Antibody Fv variants against an Aeromonas caviae tetratricopeptide repeat protein

The target was a tetratricopeptide repeat protein from Aeromonas caviae, or possibly one domain of it. The site was a mostly helical surface rich in aromatic side chains, together with lysines and a short C-terminal loop.

Target sequence: GQDEHKAVTWYRAAAEQGFAAAQFHLGVMYTKGQGVAKDYSQAVAWSRLAAEQGHVQAQYFLGWMYTNGL

Starting Fv: VH: EVQLVQSGAEVKKPGASVKVSCKASGYTFTHLDMHWVRQAPGQGLEWIGGILPRDGRTIYRRKFQGRVTMTADTSTSTVYMELSSLRSEDTAVYYCARQHKFKLDYWGQGTLVTVSS VL: DVQVTQSPSSLSASVGDRVTITCRSSQSLDDDGIVTFISWYLHKPGKAPQLLIYDASDRASGVPDRFSGSGSGTDFTLTISSLQPEDFATYYCMQTNHSSITFGQGTKVEIK

All structures and binding outcomes were computed rather than measured. Numbering is sequential along each chain, and antibody residues are marked VH or VL. Each mutant was made from, and compared with, the best design so far.

VL His98Met replaced a CDR-L3 histidine that lay against target Tyr60 and Trp64. The mutant was inferior by the score. It could not be placed reliably on the target, so no contacts explained the result.

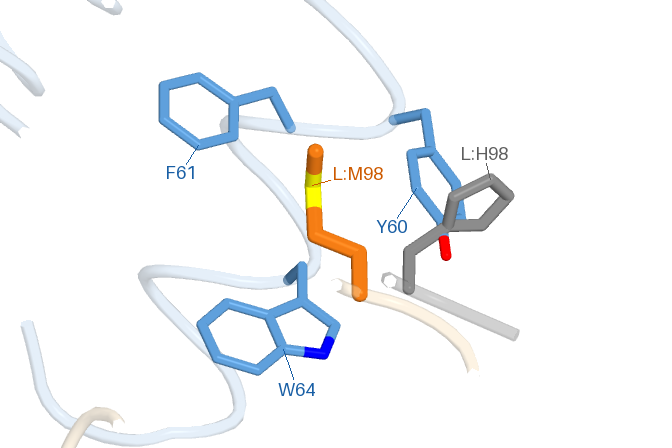
VL His98Met is shown near target Tyr60, Phe61 and Trp64, with the old side chain gray, the new one orange and target residues blue. Each close-up shows one of several predicted models, with close polar atoms joined by dashes; the text goes by what most predictions agree on, which may be fewer bonds.

VL Asp30Trp/Thr36Asp changed two CDR-L1 residues that held target Lys32, by a salt bridge and a backbone hydrogen bond respectively. The pair was predicted to be damaging, and its binding mode was uncertain. Loss of the salt bridge may have contributed, although neither swap was tested alone.

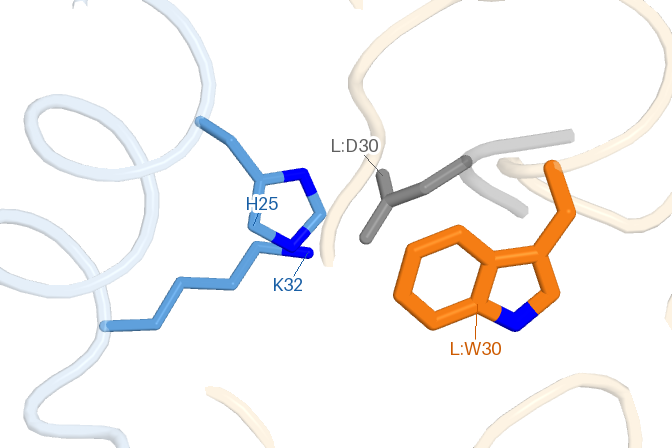
VL Asp30Trp is laid onto the earlier pose beside target His25 and Lys32.

VH Arg57Tyr/Lys101Arg altered a CDR-H2 arginine that grazed target Thr67 and a CDR-H3 lysine resting on target Tyr40 and Leu70. By the score, this mutant was inferior, and no dependable complex emerged. Either the broader arginine head or the new tyrosine could have fitted poorly.

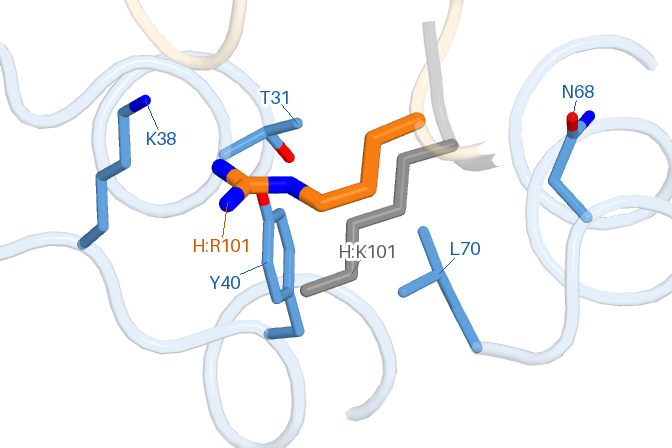
VH Lys101Arg is overlaid on the earlier pose near target Lys38, Tyr40, Asn68 and Leu70.

VH Lys101Phe put an aromatic ring in place of the same lysine, against target Tyr40 and Leu70. The swap was predicted to be damaging. Its contacts were unresolved, but the position may prefer a slender, flexible or charged side chain.

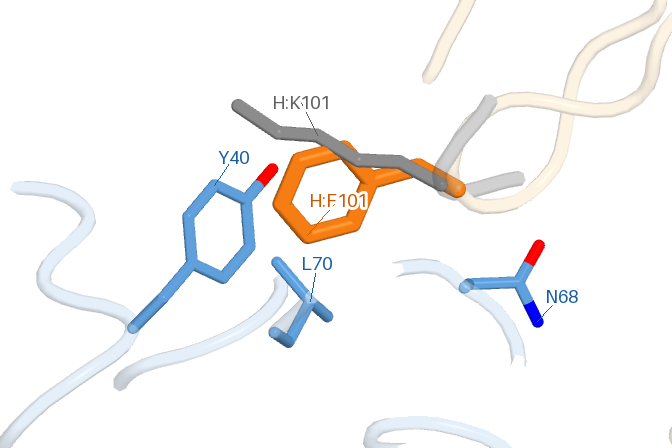
VH Lys101Phe is laid onto the earlier pose beside target Tyr40, Asn68 and Leu70.

VL Thr96Met lengthened a CDR-L3 residue that touched target Trp64. This mutant was superior by the score and became the best design so far. Methionine kept that contact, and VH Asp33 gained a hydrogen bond to target Asn68. A pliable nonpolar chain probably fitted the indole ring better than the short, polar threonine.

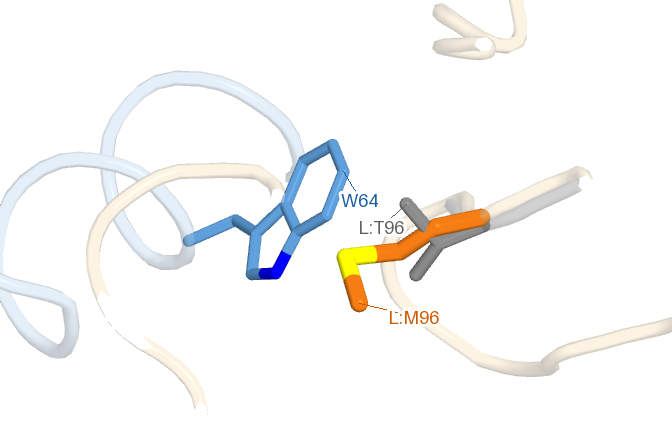
VL Thr96Met is shown with target Trp64.

VH Asp33Leu replaced the CDR-H1 aspartate now bonded to target Asn68. It was predicted to be severely damaging and gave no trustworthy model. A leucine side chain cannot form that hydrogen bond, which may have mattered in this background.

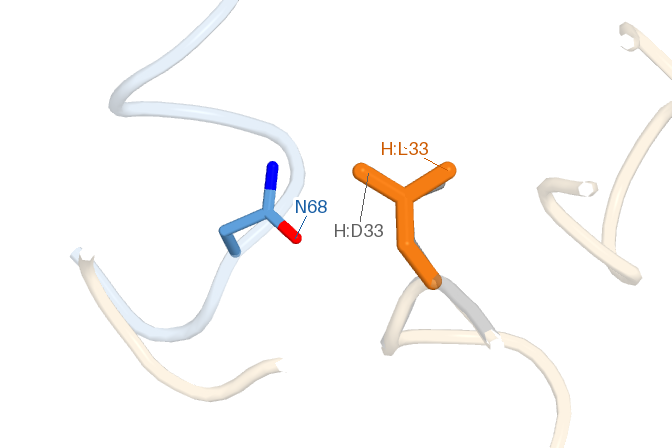
VH Asp33Leu is overlaid on the earlier pose beside target Asn68.

VH Lys101Ile/VL Val35Ile changed the lysine that contacted target Tyr40 and Leu70 and shared a backbone hydrogen bond with target Asn68, along with a CDR-L1 valine seated on target Phe24, Val28 and Phe61. The mutant was far inferior by the score. With its placement uncertain, branching in VH could not be separated from added bulk in VL as the cause.

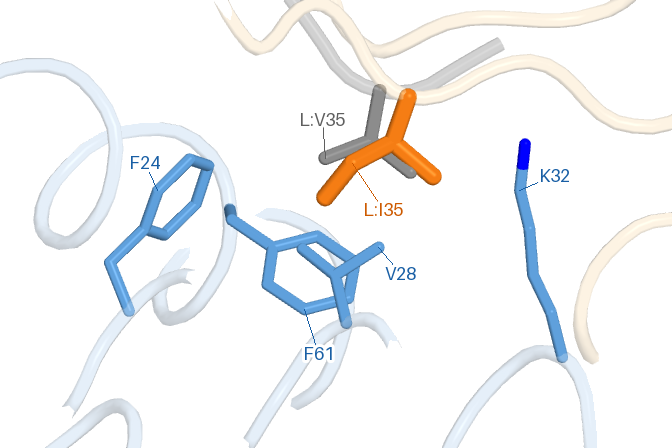
VL Val35Ile is shown among target Phe24, Val28, Lys32 and Phe61.

VL Phe37Trp enlarged a CDR-L1 ring that met target Thr31, Lys32 and Trp64. The swap was predicted to be highly damaging. No reliable contacts were obtained, but the indole may have been too large for the space.

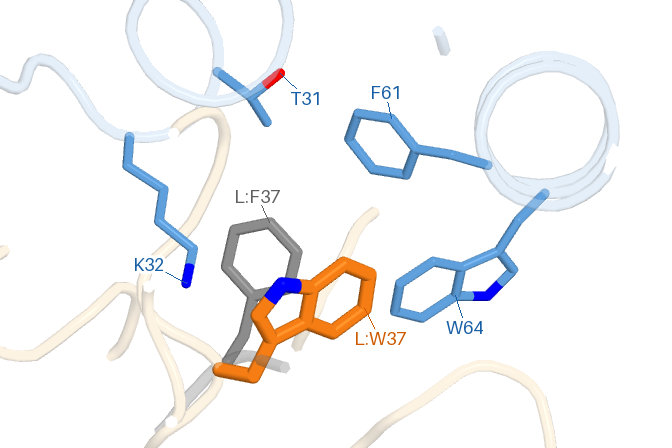
VL Phe37Trp is laid onto the earlier pose among target Thr31, Lys32, Phe61 and Trp64.

VL Met96Phe exchanged the methionine lying on target Trp64. By the score it was markedly inferior, and the complex was poorly defined. Hydrophobicity alone seemed insufficient here, perhaps because a rigid ring could not adapt as methionine did.

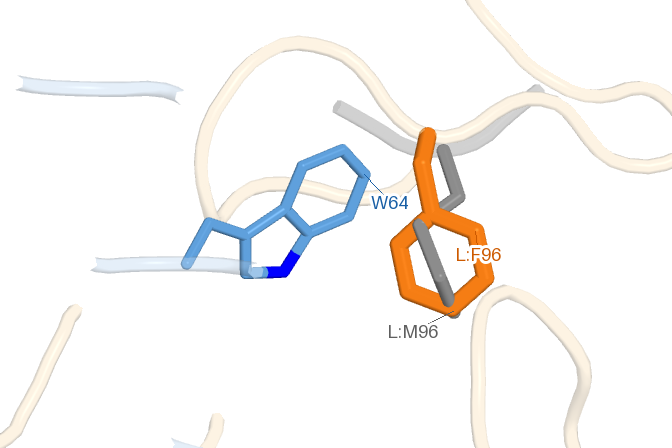
VL Met96Phe is overlaid on the earlier pose beside target Trp64.

VH Arg57Asn/Lys101Phe replaced the arginine at the edge of target Thr67 and the lysine against target Tyr40, Asn68 and Leu70. Together the swaps were predicted to be strongly damaging, with no convincing bound arrangement. This agreed with the result for VH Lys101Phe alone, though the asparagine may also have contributed.

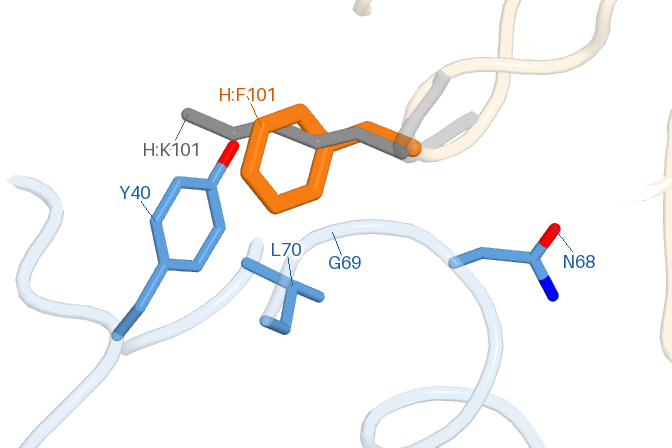
VH Lys101Phe is laid onto the earlier pose near target Tyr40, Asn68, Gly69 and Leu70.

VH Asp33Tyr/VL His98Pro changed the aspartate bonded to target Asn68 and the histidine on target Tyr60 and Trp64. The combination was inferior by the score. Proline retained the histidine's partners, but tyrosine only brushed target Asn68. VH Leu32 and Gln99 also lost contact with that asparagine, and VH Leu52 with target Thr67, suggesting a looser fit of VH.

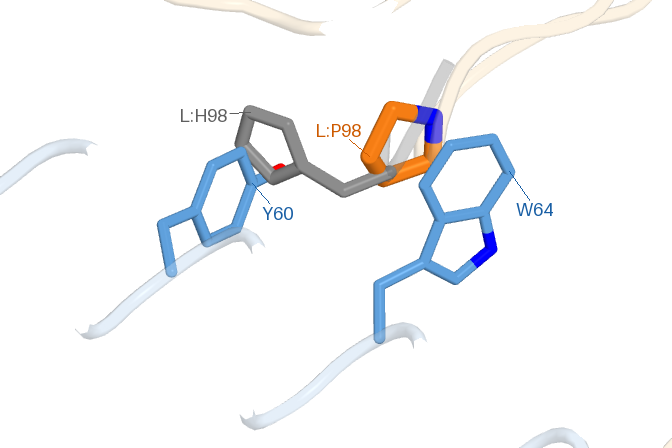
VL His98Pro is shown with target Tyr60 and Trp64.

VH Lys101Tyr/VL His98Leu replaced the lysine beside target Tyr40, Asn68 and Leu70 and the histidine beside target Tyr60 and Trp64. This mutant was predicted to be very damaging and could not be positioned with confidence. A ring at VH 101 may again have been unsuitable, but its effect was not isolated.

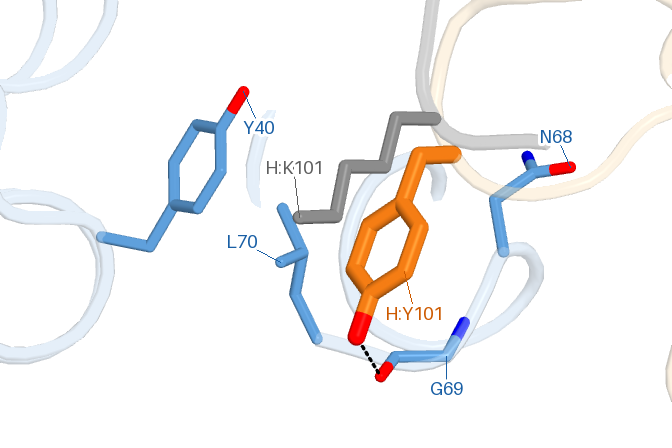
VH Lys101Tyr is shown near target Tyr40, Asn68, Gly69 and Leu70.

VH Asp33Arg reversed the charge of the residue bonded to target Asn68. The result was inferior by the score, and its geometry remained uncertain. Arginine is longer and donates hydrogen bonds where aspartate accepts them, so it probably could not reproduce the interaction.

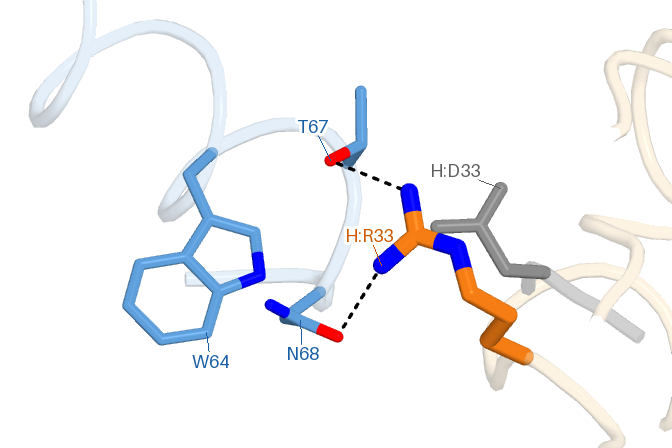
VH Asp33Arg is shown near target Trp64, Thr67 and Asn68.

VH Asp33Ala/Phe102Ile removed both the carboxylate bonded to target Asn68 and a CDR-H3 ring nestled among target Thr31, Phe61, Trp64 and Leu70. The pair was predicted to be severely damaging. No credible complex resulted, and either loss could have been responsible.

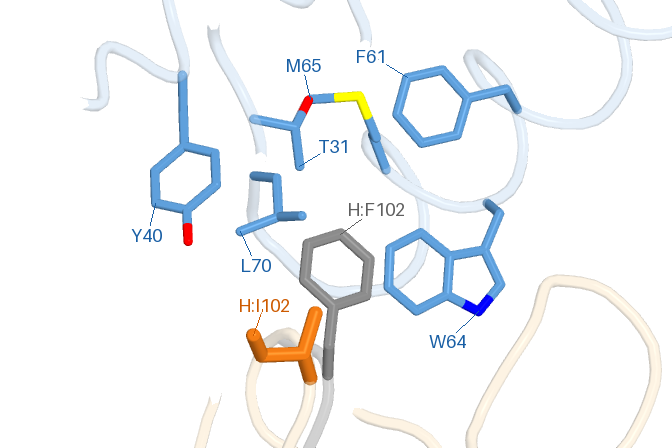
VH Phe102Ile is shown among target Thr31, Tyr40, Phe61, Trp64, Met65 and Leu70.

VH Gln99Glu/VL His98Met changed a CDR-H3 glutamine touching target Asn68 and the histidine on target Tyr60 and Trp64. The mutant was far superior by the score, and both swaps were carried forward. Glutamate formed hydrogen bonds to target Trp64 and Asn68, while methionine kept the histidine's contacts. VH Lys101 and Phe102 gained backbone hydrogen bonds to target Asn68, VH Phe102 reached target Met65, and VH Asp33 lost its hydrogen bond. The carboxylate plausibly suited the target's indole and amide donors. VL His98Met alone had been inferior, but in another background, so the credit could not be divided.

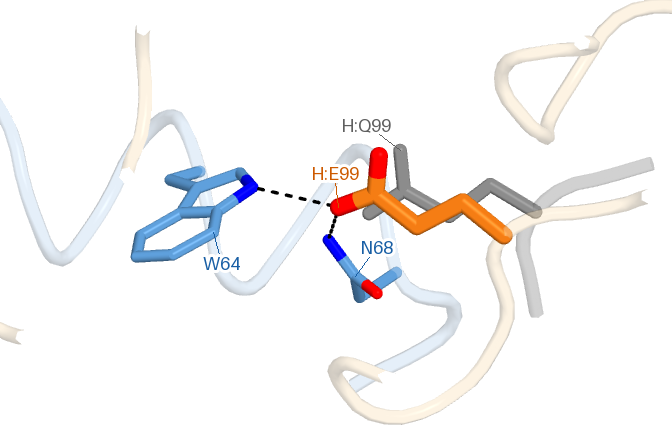
VH Gln99Glu is shown with target Trp64 and Asn68.

VH Asp33Tyr replaced an aspartate that by now only skimmed target Thr67. The swap was predicted to be advantageous and was kept. Tyrosine settled against that threonine. With the aspartate no longer bonded to target Asn68, the position was apparently free to trade charge for packing.

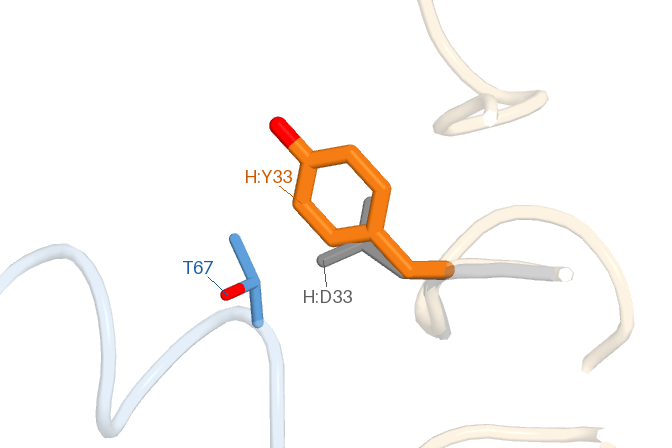
VH Asp33Tyr is shown beside target Thr67.

VH Glu99Met exchanged the glutamate bonded to target Trp64 and Asn68 for a nonpolar chain of similar length. By the score, the mutant was greatly inferior. Methionine scarcely reached target Asn68, and VH Lys101 lost a backbone hydrogen bond to that residue. New packing of VL Val35 on target Trp64 and VL Asp55 on target Lys38 did not compensate, implying that the glutamate's polar bonds mattered.

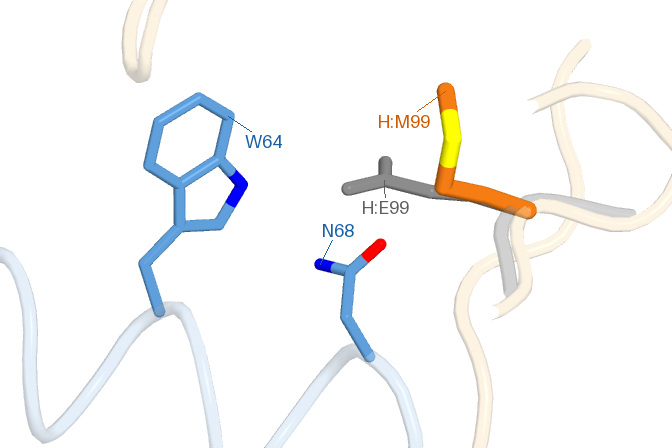
VH Glu99Met is shown with target Trp64 and Asn68.

VH Phe102Ile replaced the ring contacting target Thr31, Phe61, Trp64, Met65, Asn68 and Leu70. It was predicted to be highly damaging. Isoleucine kept the backbone hydrogen bond to target Asn68 but no longer reached target Thr31, Phe61 or Met65. VH Leu32, VH Lys101 and VL Phe37 also lost contacts, suggesting that the ring both filled a hollow and steadied the surrounding interface.

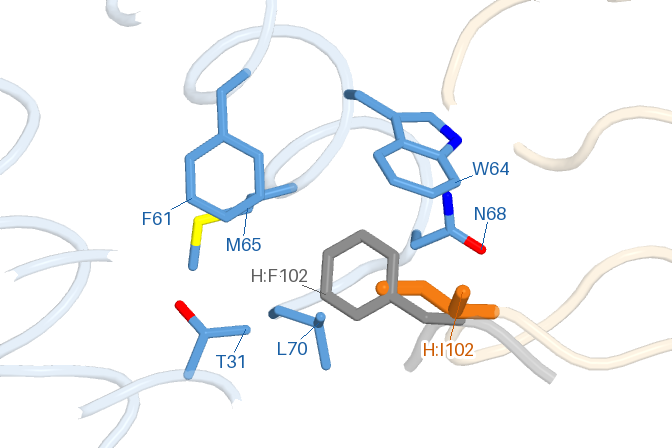
VH Phe102Ile is shown among target Thr31, Phe61, Trp64, Met65, Asn68 and Leu70.

The best design overall carried VH Asp33Tyr/Gln99Glu and VL Thr96Met/His98Met. It was far superior to the start by the score, and its interface was predicted with confidence.

Final Fv: VH: EVQLVQSGAEVKKPGASVKVSCKASGYTFTHLYMHWVRQAPGQGLEWIGGILPRDGRTIYRRKFQGRVTMTADTSTSTVYMELSSLRSEDTAVYYCAREHKFKLDYWGQGTLVTVSS VL: DVQVTQSPSSLSASVGDRVTITCRSSQSLDDDGIVTFISWYLHKPGKAPQLLIYDASDRASGVPDRFSGSGSGTDFTLTISSLQPEDFATYYCMQMNMSSITFGQGTKVEIK

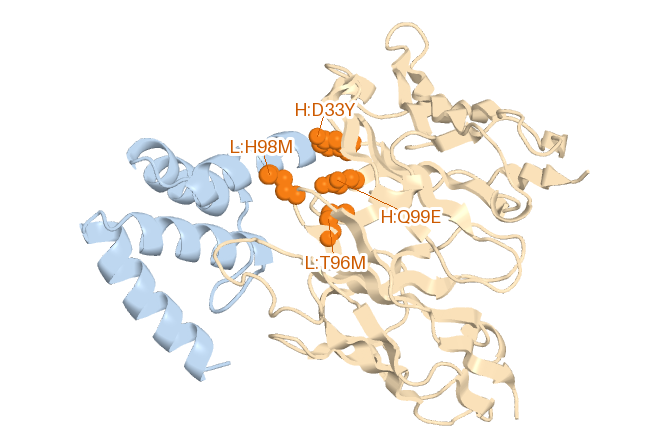
The final complex is shown with the target pale blue, the Fv pale orange and side chains that differ from the start as orange spheres.

The predictions favored an interface centered on target Trp64 and Asn68, with a hydrogen bond acceptor, glutamate, at VH 99, phenylalanine at VH 102 and lysine at VH 101. Around the target tryptophan they favored flexible methionine at VL 96 and phenylalanine at VL 37, with methionine at VL 98 succeeding only in combination. Tyrosine at VH 33 was favored once VH Glu99 engaged target Asn68. In the final model, VL Val35 covered the hydrophobic patch around target Phe24, VL Asp30 paired with target Lys32, and VL Asp55 and Asp58 paired with target Lys38, although none of these was varied alone. The predictions argued against rings at VH 101 or VL 96, a larger ring at VL 37, a smaller aliphatic residue at VH 102, and removing a side chain that hydrogen-bonds to target Asn68.